The target is a nitroreductase family deazaflavin-dependent oxidoreductase from Microbacteriaceae, and the sequence shown may be one domain of it: MPMGRIKRGWLAFIKGGLNRATAASARSGVGPFALIRTTGRKSGRTFETPLVLAPVAGGFVCELTYGDGVNWYRNLVAAARRGDDGPIGFVEHRGREHPIDRIVPVPPEAGLAAFGGVRALILRALRRREFRFLHVVGGPDPRAVRGLPPL

The binder is a nanobody, a single antibody domain that reaches its target through three loops, CDR1, CDR2 and CDR3. It starts as: EVQLLESGGGLVQAGDSLRLSCAASGRIFSINVMGWFRQAPGKEREFVAAINRYTGSTYYADSVKGRFTISRDNAKNTVYLQMNSLKPEDTAIYYCAASQSPFRAFYRREGVYNYWGQGTQVTVSS

The predicted pose of the binder on its target:
Amino acid sequence: MPMGRIKRGWLAFIKGGLNRATAASARSGVGPFALIRTTGRKSGRTFETPLVLAPVAGGFVCELTYGDGVNWYRNLVAAARRGDDGPIGFVEHRGREHPIDRIVPVPPEAGLAAFGGVRALILRALRRREFRFLHVVGGPDPRAVRGLPPL
Amino acid sequence: EVQLLESGGGLVQAGDSLRLSCAASGRIFSINVMGWFRQAPGKEREFVAAINRYTGSTYYADSVKGRFTISRDNAKNTVYLQMNSLKPEDTAIYYCAASQSPFRAFYRREGVYNYWGQGTQVTVSS
């Protein structure tokens, strides 16, 4: 029985309310959340989604808590494939805006290392393995960060 | 938020030129494309031109191609619309607009622009 459809629908409903509260926290620059701004791949409208990110050389590492079927991720991938003019999305982190031009998969151990500390322990205990690197426009090549793919 | 302030409108004669400016302030790094729409009395607002802040790519409505030029000055967070060979049918309120969209197919659609100025009147007399 594919429980994912029901769970996905319920999560989308709850995320609507949680996203508003955590977006307000992220805008203040206080708390653990950043915002990712994406453009709807069908509608063309802007969406904001709170995320927990790890800053690294050249950008950010994120973990796909709700899997790869969530709208913000699908919008960003669509922009990377079909977007043909400028940044594919934007990250607001600690009150600063960062235009993003690339999203690539990251090996699980590199993703965990990017988070480090208690966050990495929690992610490992929860067996999280889906990490992505978000490259900031003009940022350095991430080759110097262990395990991250070259540009 | 992003705030957009238009300037440069006015009354001119047919055949004259006019340059509109739009200055952006606030969280400007989330702006990917800036553009111009116009609304003539009794008509729906229509796309005029757009420019991408990062790539410099430009887009024009067919009715203004060859006469209007959109440009940018990123140091001032400002875009310009140089309007040459003005015609009475160019008379409208001109609105500056901005969007983060990377999808060029949507740049002509007003619904994808998140931020709007208050507008500046351009009147072209015959």

Residues are numbered sequentially along each chain as shown. Every structure and every change in binding described here is computed; nothing has been measured in the laboratory.

In its starting pose the nanobody sits over a surface built from two stretches of target strand, roughly Arg37 to Thr46 and Ile88 to Pro99, with the acidic loop around Asp84 and Asp85 beside them. In CDR1, binder Arg27 forms salt bridges with target Glu92 and Glu97, and binder Phe29 lies against Glu97. In CDR2, binder Tyr54 rests on target Pro87, Phe90 and Pro99, while binder Asn52, Thr55, Ser57 and Tyr59 all hydrogen-bond to Asp85. CDR3 supplies the rest: binder Gln100 and Pro102 lie along the strands, Phe103 covers Thr39, Arg41, Ala78, Ala79 and Arg82, Arg104 pairs with Asp84, and Phe106 and Val112 sit against Gly44.

The first step is the substitution T55K in CDR2. Predicted binding is essentially unchanged, and the running best stays as it is. Binder Thr55 hydrogen-bonds to target Asp85 and packs against it; Lys55 keeps the packing but loses the hydrogen bond. Opposite charges might be expected to help here, yet no salt bridge appears in the model. Elsewhere, binder Phe106 gains contact with target Arg41, while binder Tyr107 loses its hydrogen bond to the backbone of Asp85.

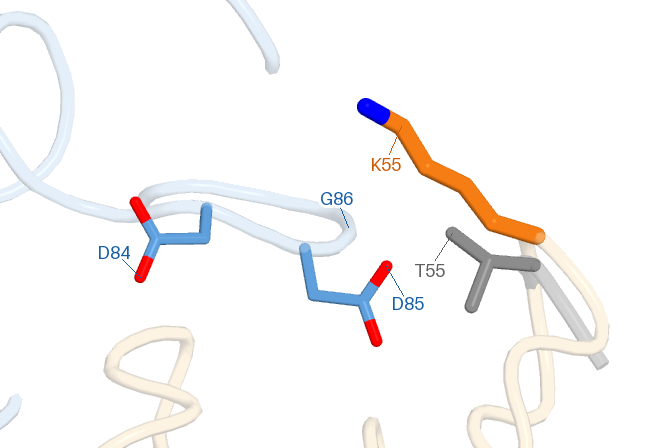
Close-up of T55K, with the old side chain in gray, the new one in orange and target residues Asp84, Asp85 and Gly86 in blue. Only one of the repeated predictions is pictured each time, with dashes for its possible hydrogen bonds; only those that persist from model to model count as bonds in the text.

The next step places P102V in CDR3. The substitution is predicted to bind better, and it is carried forward into the running best. Binder Pro102 touches target Thr39, Ala79 and Ile88, and its backbone bonds with that of Asp84 and Asp85. Val102 instead makes backbone hydrogen bonds to Thr39 and Arg82 and packs on Pro87 and Ile88. Binder Gln100 also gains a hydrogen bond to Thr46, whereas Asn32 and Asn52 lose theirs to Asp85. The gain probably reflects a small apolar side chain still suiting the apolar surface at Ile88, although the contacts alone do not settle why it outweighs the losses.

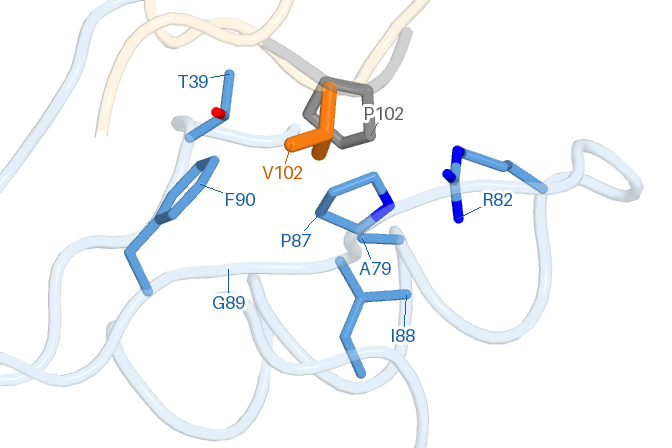
Close-up of P102V, with target residues Thr39, Ala79, Arg82, Pro87, Ile88, Gly89 and Phe90.

R104K, also in CDR3, follows. The calculation sees no real difference, so the running best keeps its arginine. Both side chains pack on target Asp84 and form a salt bridge with it. The likely reason is simply that both carry a positive charge, which is what an acidic partner calls for.

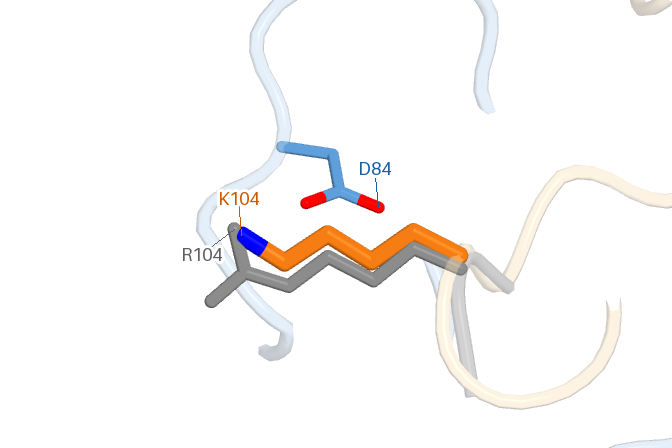
Close-up of R104K beside target residue Asp84.

In the fourth step, S101Y exchanges a small CDR3 residue for a large aromatic one. The substitution is strongly disfavored by the calculation, and the running best is retained. Binder Ser101 makes only light contact with target Thr39, Gly44 and Thr46. With Tyr101 the model no longer settles on a reliable placement, so no new contacts can be read. The bulk of tyrosine is a plausible cause, since the serine already lies close to the strand.

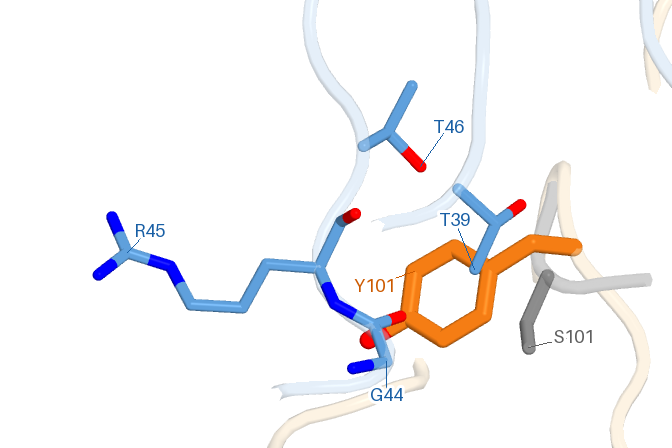
Close-up of S101Y, laid onto the earlier design's pose, with target residues Thr39, Gly44, Arg45 and Thr46.

Three substitutions arrive together in the following step: Y54D in CDR2, and S101G and R104K in CDR3. The modelled interaction becomes far weaker, and none of the three is kept. Binder Tyr54 had covered target Pro87, Phe90 and Pro99, Ser101 had grazed the strand, and Arg104 had paired with Asp84; the combined variant has no dependable pose. R104K is nearly neutral by itself, which shifts suspicion to the other two without separating them. Aspartate, small and charged, would be a poor replacement for an aromatic ring on this apolar patch.

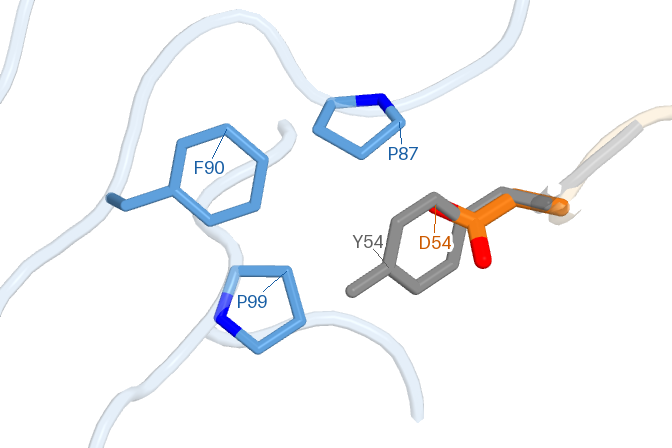
Close-up of Y54D, laid onto the earlier design's pose, with target residues Pro87, Phe90 and Pro99.

The next step pairs S30D with N32Y in CDR1. Together they are expected to hurt binding badly, and the running best stands. Binder Ser30 packs on target Glu97, and Asn32 lightly touches Pro87 and Phe90; neither replacement is placed with confidence. Asp30 would bring a negative charge towards Glu97, so repulsion may contribute, but the share due to Tyr32 is unknown.

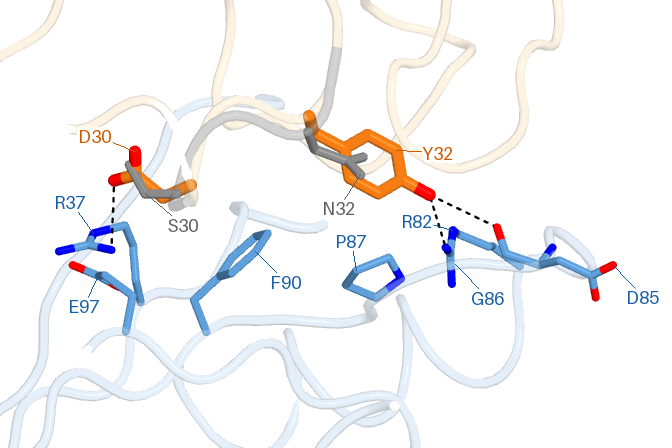
Close-up of S30D and N32Y, with target residues Arg37, Arg82, Asp85, Gly86, Pro87, Phe90 and Glu97.

F106E then changes a single aromatic residue in CDR3. Predicted binding is greatly reduced, and Phe106 remains in the running best. This phenylalanine packs on target Ser43 and Gly44, and the glutamate variant loses any confident arrangement. Target Arg41 and Lys42 lie nearby, so an acidic residue might look attractive on charge alone. The result suggests that the broad apolar surface of phenylalanine matters more here.

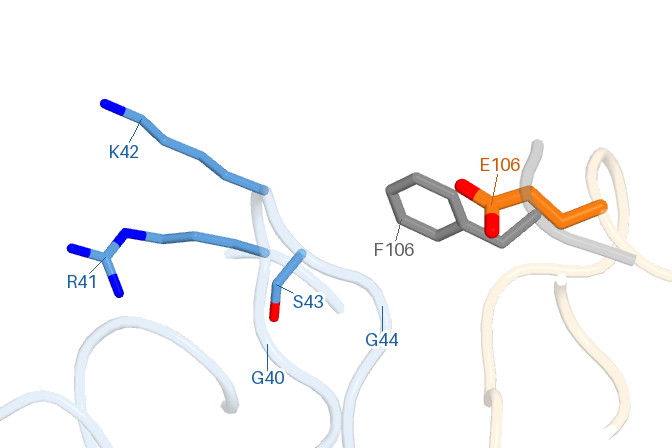
Close-up of F106E, with target residues Gly40, Arg41, Lys42, Ser43 and Gly44.

Two CDR3 substitutions come next, F103G and A105Q. The pair is favored by the calculation, and both enter the running best. Binder Phe103 had packed on target Thr39, Arg41, Ala78, Ala79 and Arg82; Gly103 keeps only slight contact with Arg82 and Asp84. Ala105 had no steady partner, and Gln105 barely reaches the same two residues. Meanwhile binder Ser101 gains a hydrogen bond to the backbone of Gly44, Arg104 gains a backbone hydrogen bond to Asp84, and Phe106 now packs on Thr39. The large ring at position 103 thus seems dispensable, perhaps because its loss lets neighboring residues sit better, though the two substitutions cannot be credited separately.

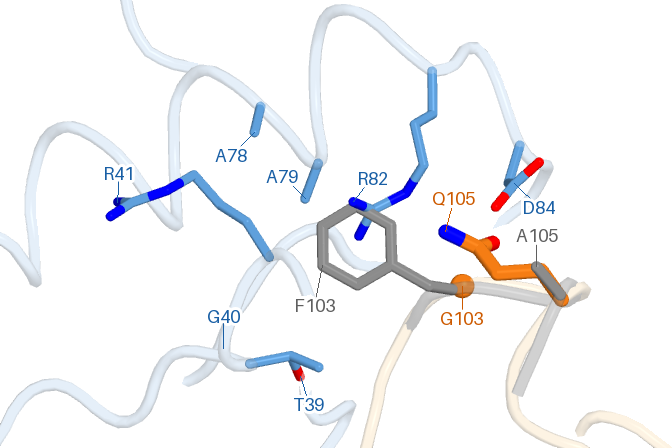
Close-up of F103G and A105Q, with target residues Thr39, Gly40, Arg41, Ala78, Ala79, Arg82 and Asp84.

The ninth step joins Q100N to F106S, both in CDR3. It is predicted to bind much worse, and the running best is unaltered. Binder Gln100 hydrogen-bonds to target Thr46, and Phe106 packs on Thr39 and Gly44; neither contact can be traced in the variant. Serine offers far less apolar surface than phenylalanine, which fits the loss, while the shorter asparagine may or may not add to it.

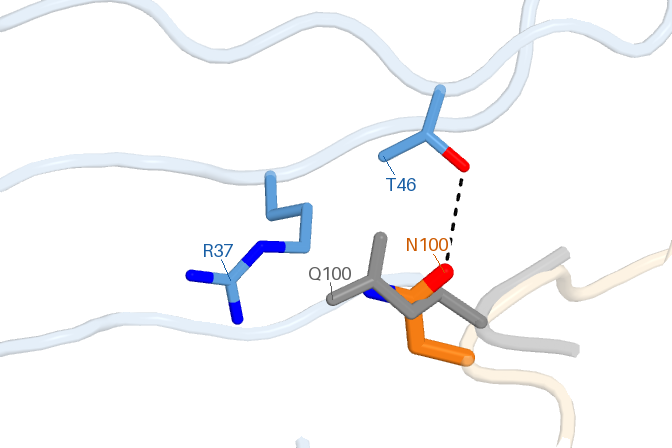
Close-up of Q100N, with target residues Arg37 and Thr46.

A triple change spans all three loops: F29W in CDR1, T55L in CDR2 and F106K in CDR3. The modelled interaction again weakens severely, and the running best carries on without them. Binder Phe29 only brushes target Phe90 and Glu97, Thr55 packs on Asp85, and Phe106 packs on Thr39 and Gly44. No confident pose survives from which to apportion blame. Lysine at position 106 would sit near target Arg41 and Lys42, so like charges are one likely problem.

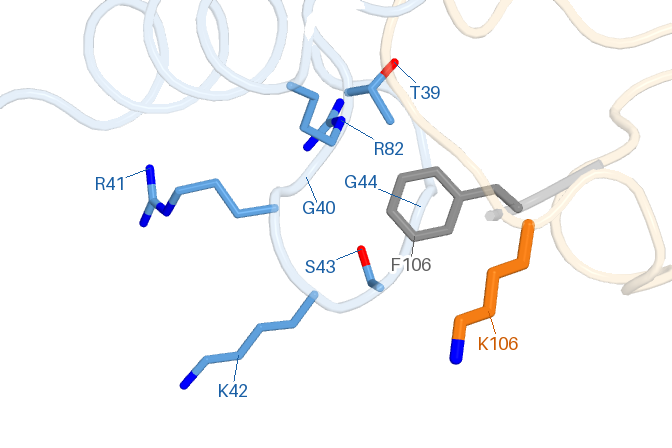
Close-up of F106K, laid onto the earlier design's pose, with target residues Thr39, Gly40, Arg41, Lys42, Ser43, Gly44 and Arg82.

Y54F in CDR2 and V102L in CDR3 form the next step. Despite their mild appearance, they are expected to hurt a great deal, and the running best keeps Tyr54 and Val102. Binder Tyr54 packs on target Pro87, Phe90 and Pro99, and Val102 bonds through its backbone to Thr39 and Arg82 while packing on Pro87 and Ile88. Phenylalanine preserves the ring but not the hydroxyl, and leucine is slightly larger than valine. The contacts do not show which difference is responsible.

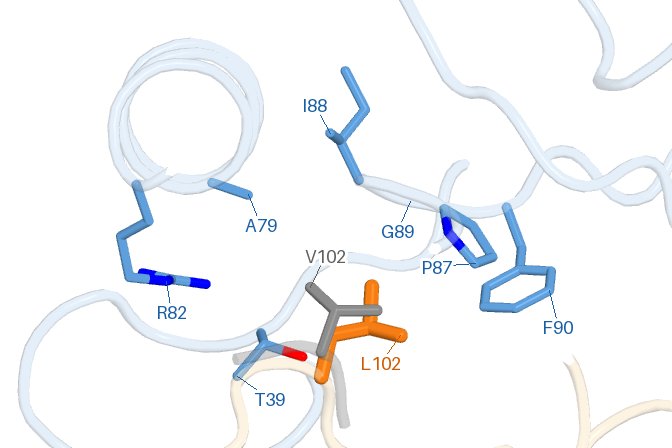
Close-up of V102L, with target residues Thr39, Ala79, Arg82, Pro87, Ile88, Gly89 and Phe90.

V112T, near the end of CDR3, is tested alone. Predicted binding is about the same, and the running best retains valine. Both residues pack on target Gly44, and binder Gln100 picks up contact with Arg37 in the variant. Valine and threonine are close in size, which probably explains the tolerance.

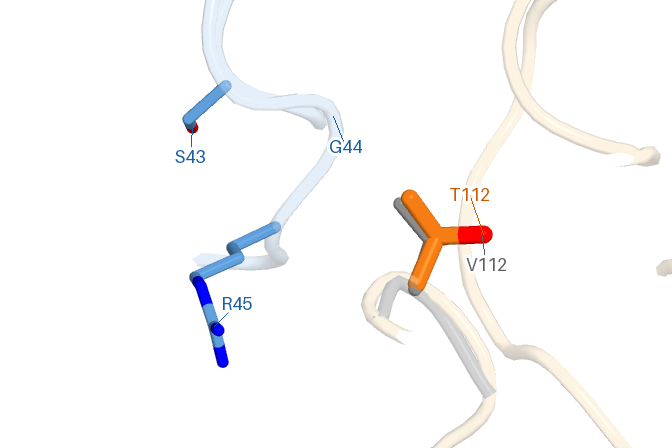
Close-up of V112T, with target residues Ser43, Gly44 and Arg45.

The thirteenth step combines F29I in CDR1 with Q100H and R104K in CDR3. The trio is predicted to bind better, and all three substitutions join the running best. Binder Ile29 packs on target Glu97 and adds a backbone hydrogen bond to it, where Phe29 had made only slight contact. His100 exchanges the hydrogen bond to Thr46 for packing on Arg37 and Thr46. Lys104 keeps just a faint contact with Asp84, and Arg27 trades its salt bridge with Glu97 for a hydrogen bond to the backbone of Gly95. Since R104K is neutral in an earlier background, the benefit more likely comes from position 29, position 100 or both.

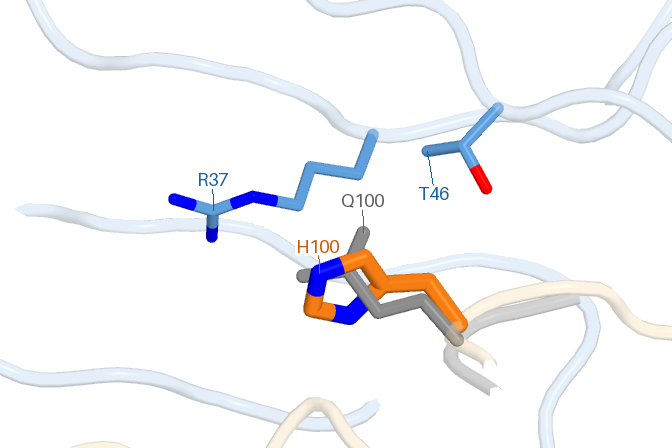
Close-up of Q100H, with target residues Arg37 and Thr46.

T55I in CDR2 and F106R in CDR3 are introduced together. The calculation strongly disfavors them, and the running best does not change. Binder Thr55 packs on target Asp85, and Phe106 now packs on Thr39, Lys42, Ser43 and Gly44; the variant yields no trustworthy pose. Arginine would place another positive charge close to Arg41 and Lys42, a probable handicap, though T55I may share the fault.

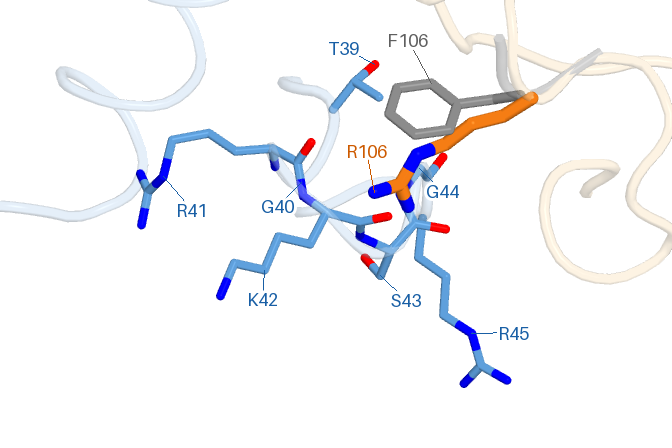
Close-up of F106R, laid onto the earlier design's pose, with target residues Thr39, Gly40, Arg41, Lys42, Ser43, Gly44 and Arg45.

S101I and F106L, both in CDR3, make up the following step. Predicted binding falls sharply, and the running best is kept. Here the contacts can still be read. Ile101 packs on target Thr39 but gives up the serine's hydrogen bond to the backbone of Gly44, and Leu106 touches only Gly44. Binder Arg27, Val102 and Arg109 also lose hydrogen bonds, to Gly95, Arg82 and Lys42 respectively, while Thr55 gains one to Asp85. Leucine is apolar but smaller than phenylalanine and not aromatic, which may explain its narrower coverage.

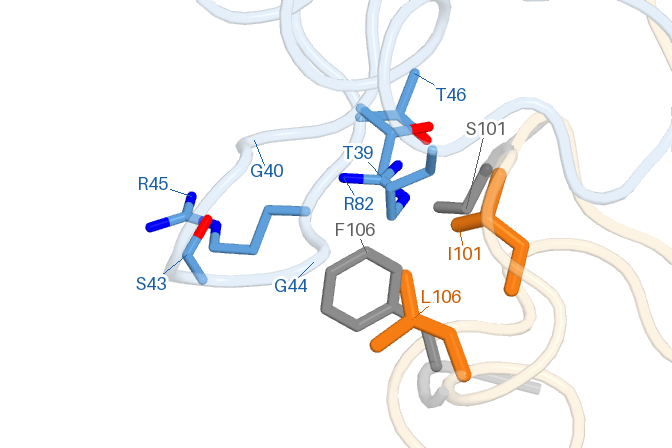
Close-up of S101I and F106L, with target residues Thr39, Gly40, Ser43, Gly44, Arg45, Thr46 and Arg82.

I29F in CDR1 is paired with H100R in CDR3. The pair is predicted to bind worse, so Ile29 and His100 stay. Phe29 loses the backbone hydrogen bond to target Glu97 and falls back to slight contact, although binder Arg27 regains its salt bridge there. Arg100 no longer packs on Arg37 and Thr46 and instead lies close to Arg37, where like charges probably repel.

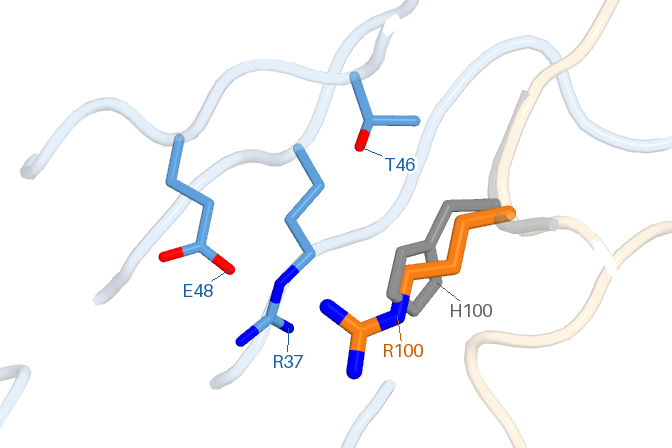
Close-up of H100R, with target residues Arg37, Thr46 and Glu48.

The overall best is therefore the design that carries P102V, F103G, A105Q, F29I, Q100H and R104K, and it is predicted to bind far better than the starting nanobody: EVQLLESGGGLVQAGDSLRLSCAASGRIISINVMGWFRQAPGKEREFVAAINRYTGSTYYADSVKGRFTISRDNAKNTVYLQMNSLKPEDTAIYYCAASHSVGKQFYRREGVYNYWGQGTQVTVSS

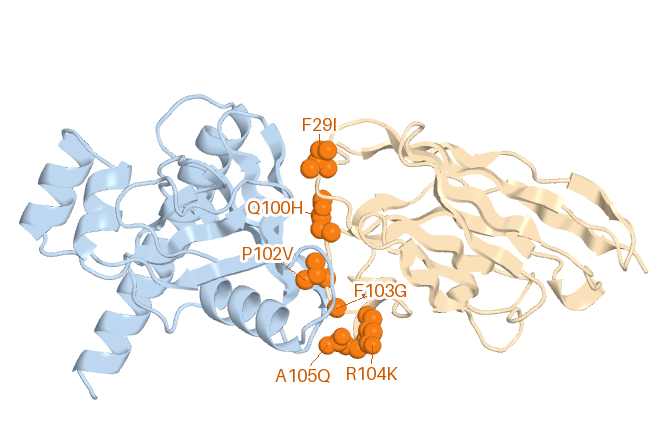
The whole final complex, with the target in pale blue, the binder in pale orange and the side chains that differ from the start as orange spheres.

Taken together, the predictions favor a binder that lays an apolar, closely fitted CDR3 along the target's Thr39 to Thr46 strand and anchors CDR1 and CDR2 at its flanks. Position 106 gives the most consistent lesson: phenylalanine outperforms every replacement tried, and glutamate fails there alone, so a large aromatic residue is favored over charged, small polar or smaller apolar ones. Position 101 favors a small serine; tyrosine fails by itself, while the evidence against glycine and isoleucine comes only from combinations. Valine suits position 102, and position 112 accepts valine or threonine against Gly44. Position 103 needs no bulky ring, at least when glutamine is at 105.

At the flanks, Tyr54 is best left on the patch formed by Pro87, Phe90 and Pro99, though its replacements were never tested alone. Isoleucine at 29 and histidine at 100 appear favorable as a pair, and a positive charge at 100, facing Arg37, looks unwise. Arg27 suits the acidic Glu92 and Glu97, whereas a negative charge at position 30 is doubtful. Positions 55 and 104 are more forgiving: Thr55 tolerates lysine, and either arginine or lysine serves near Asp84.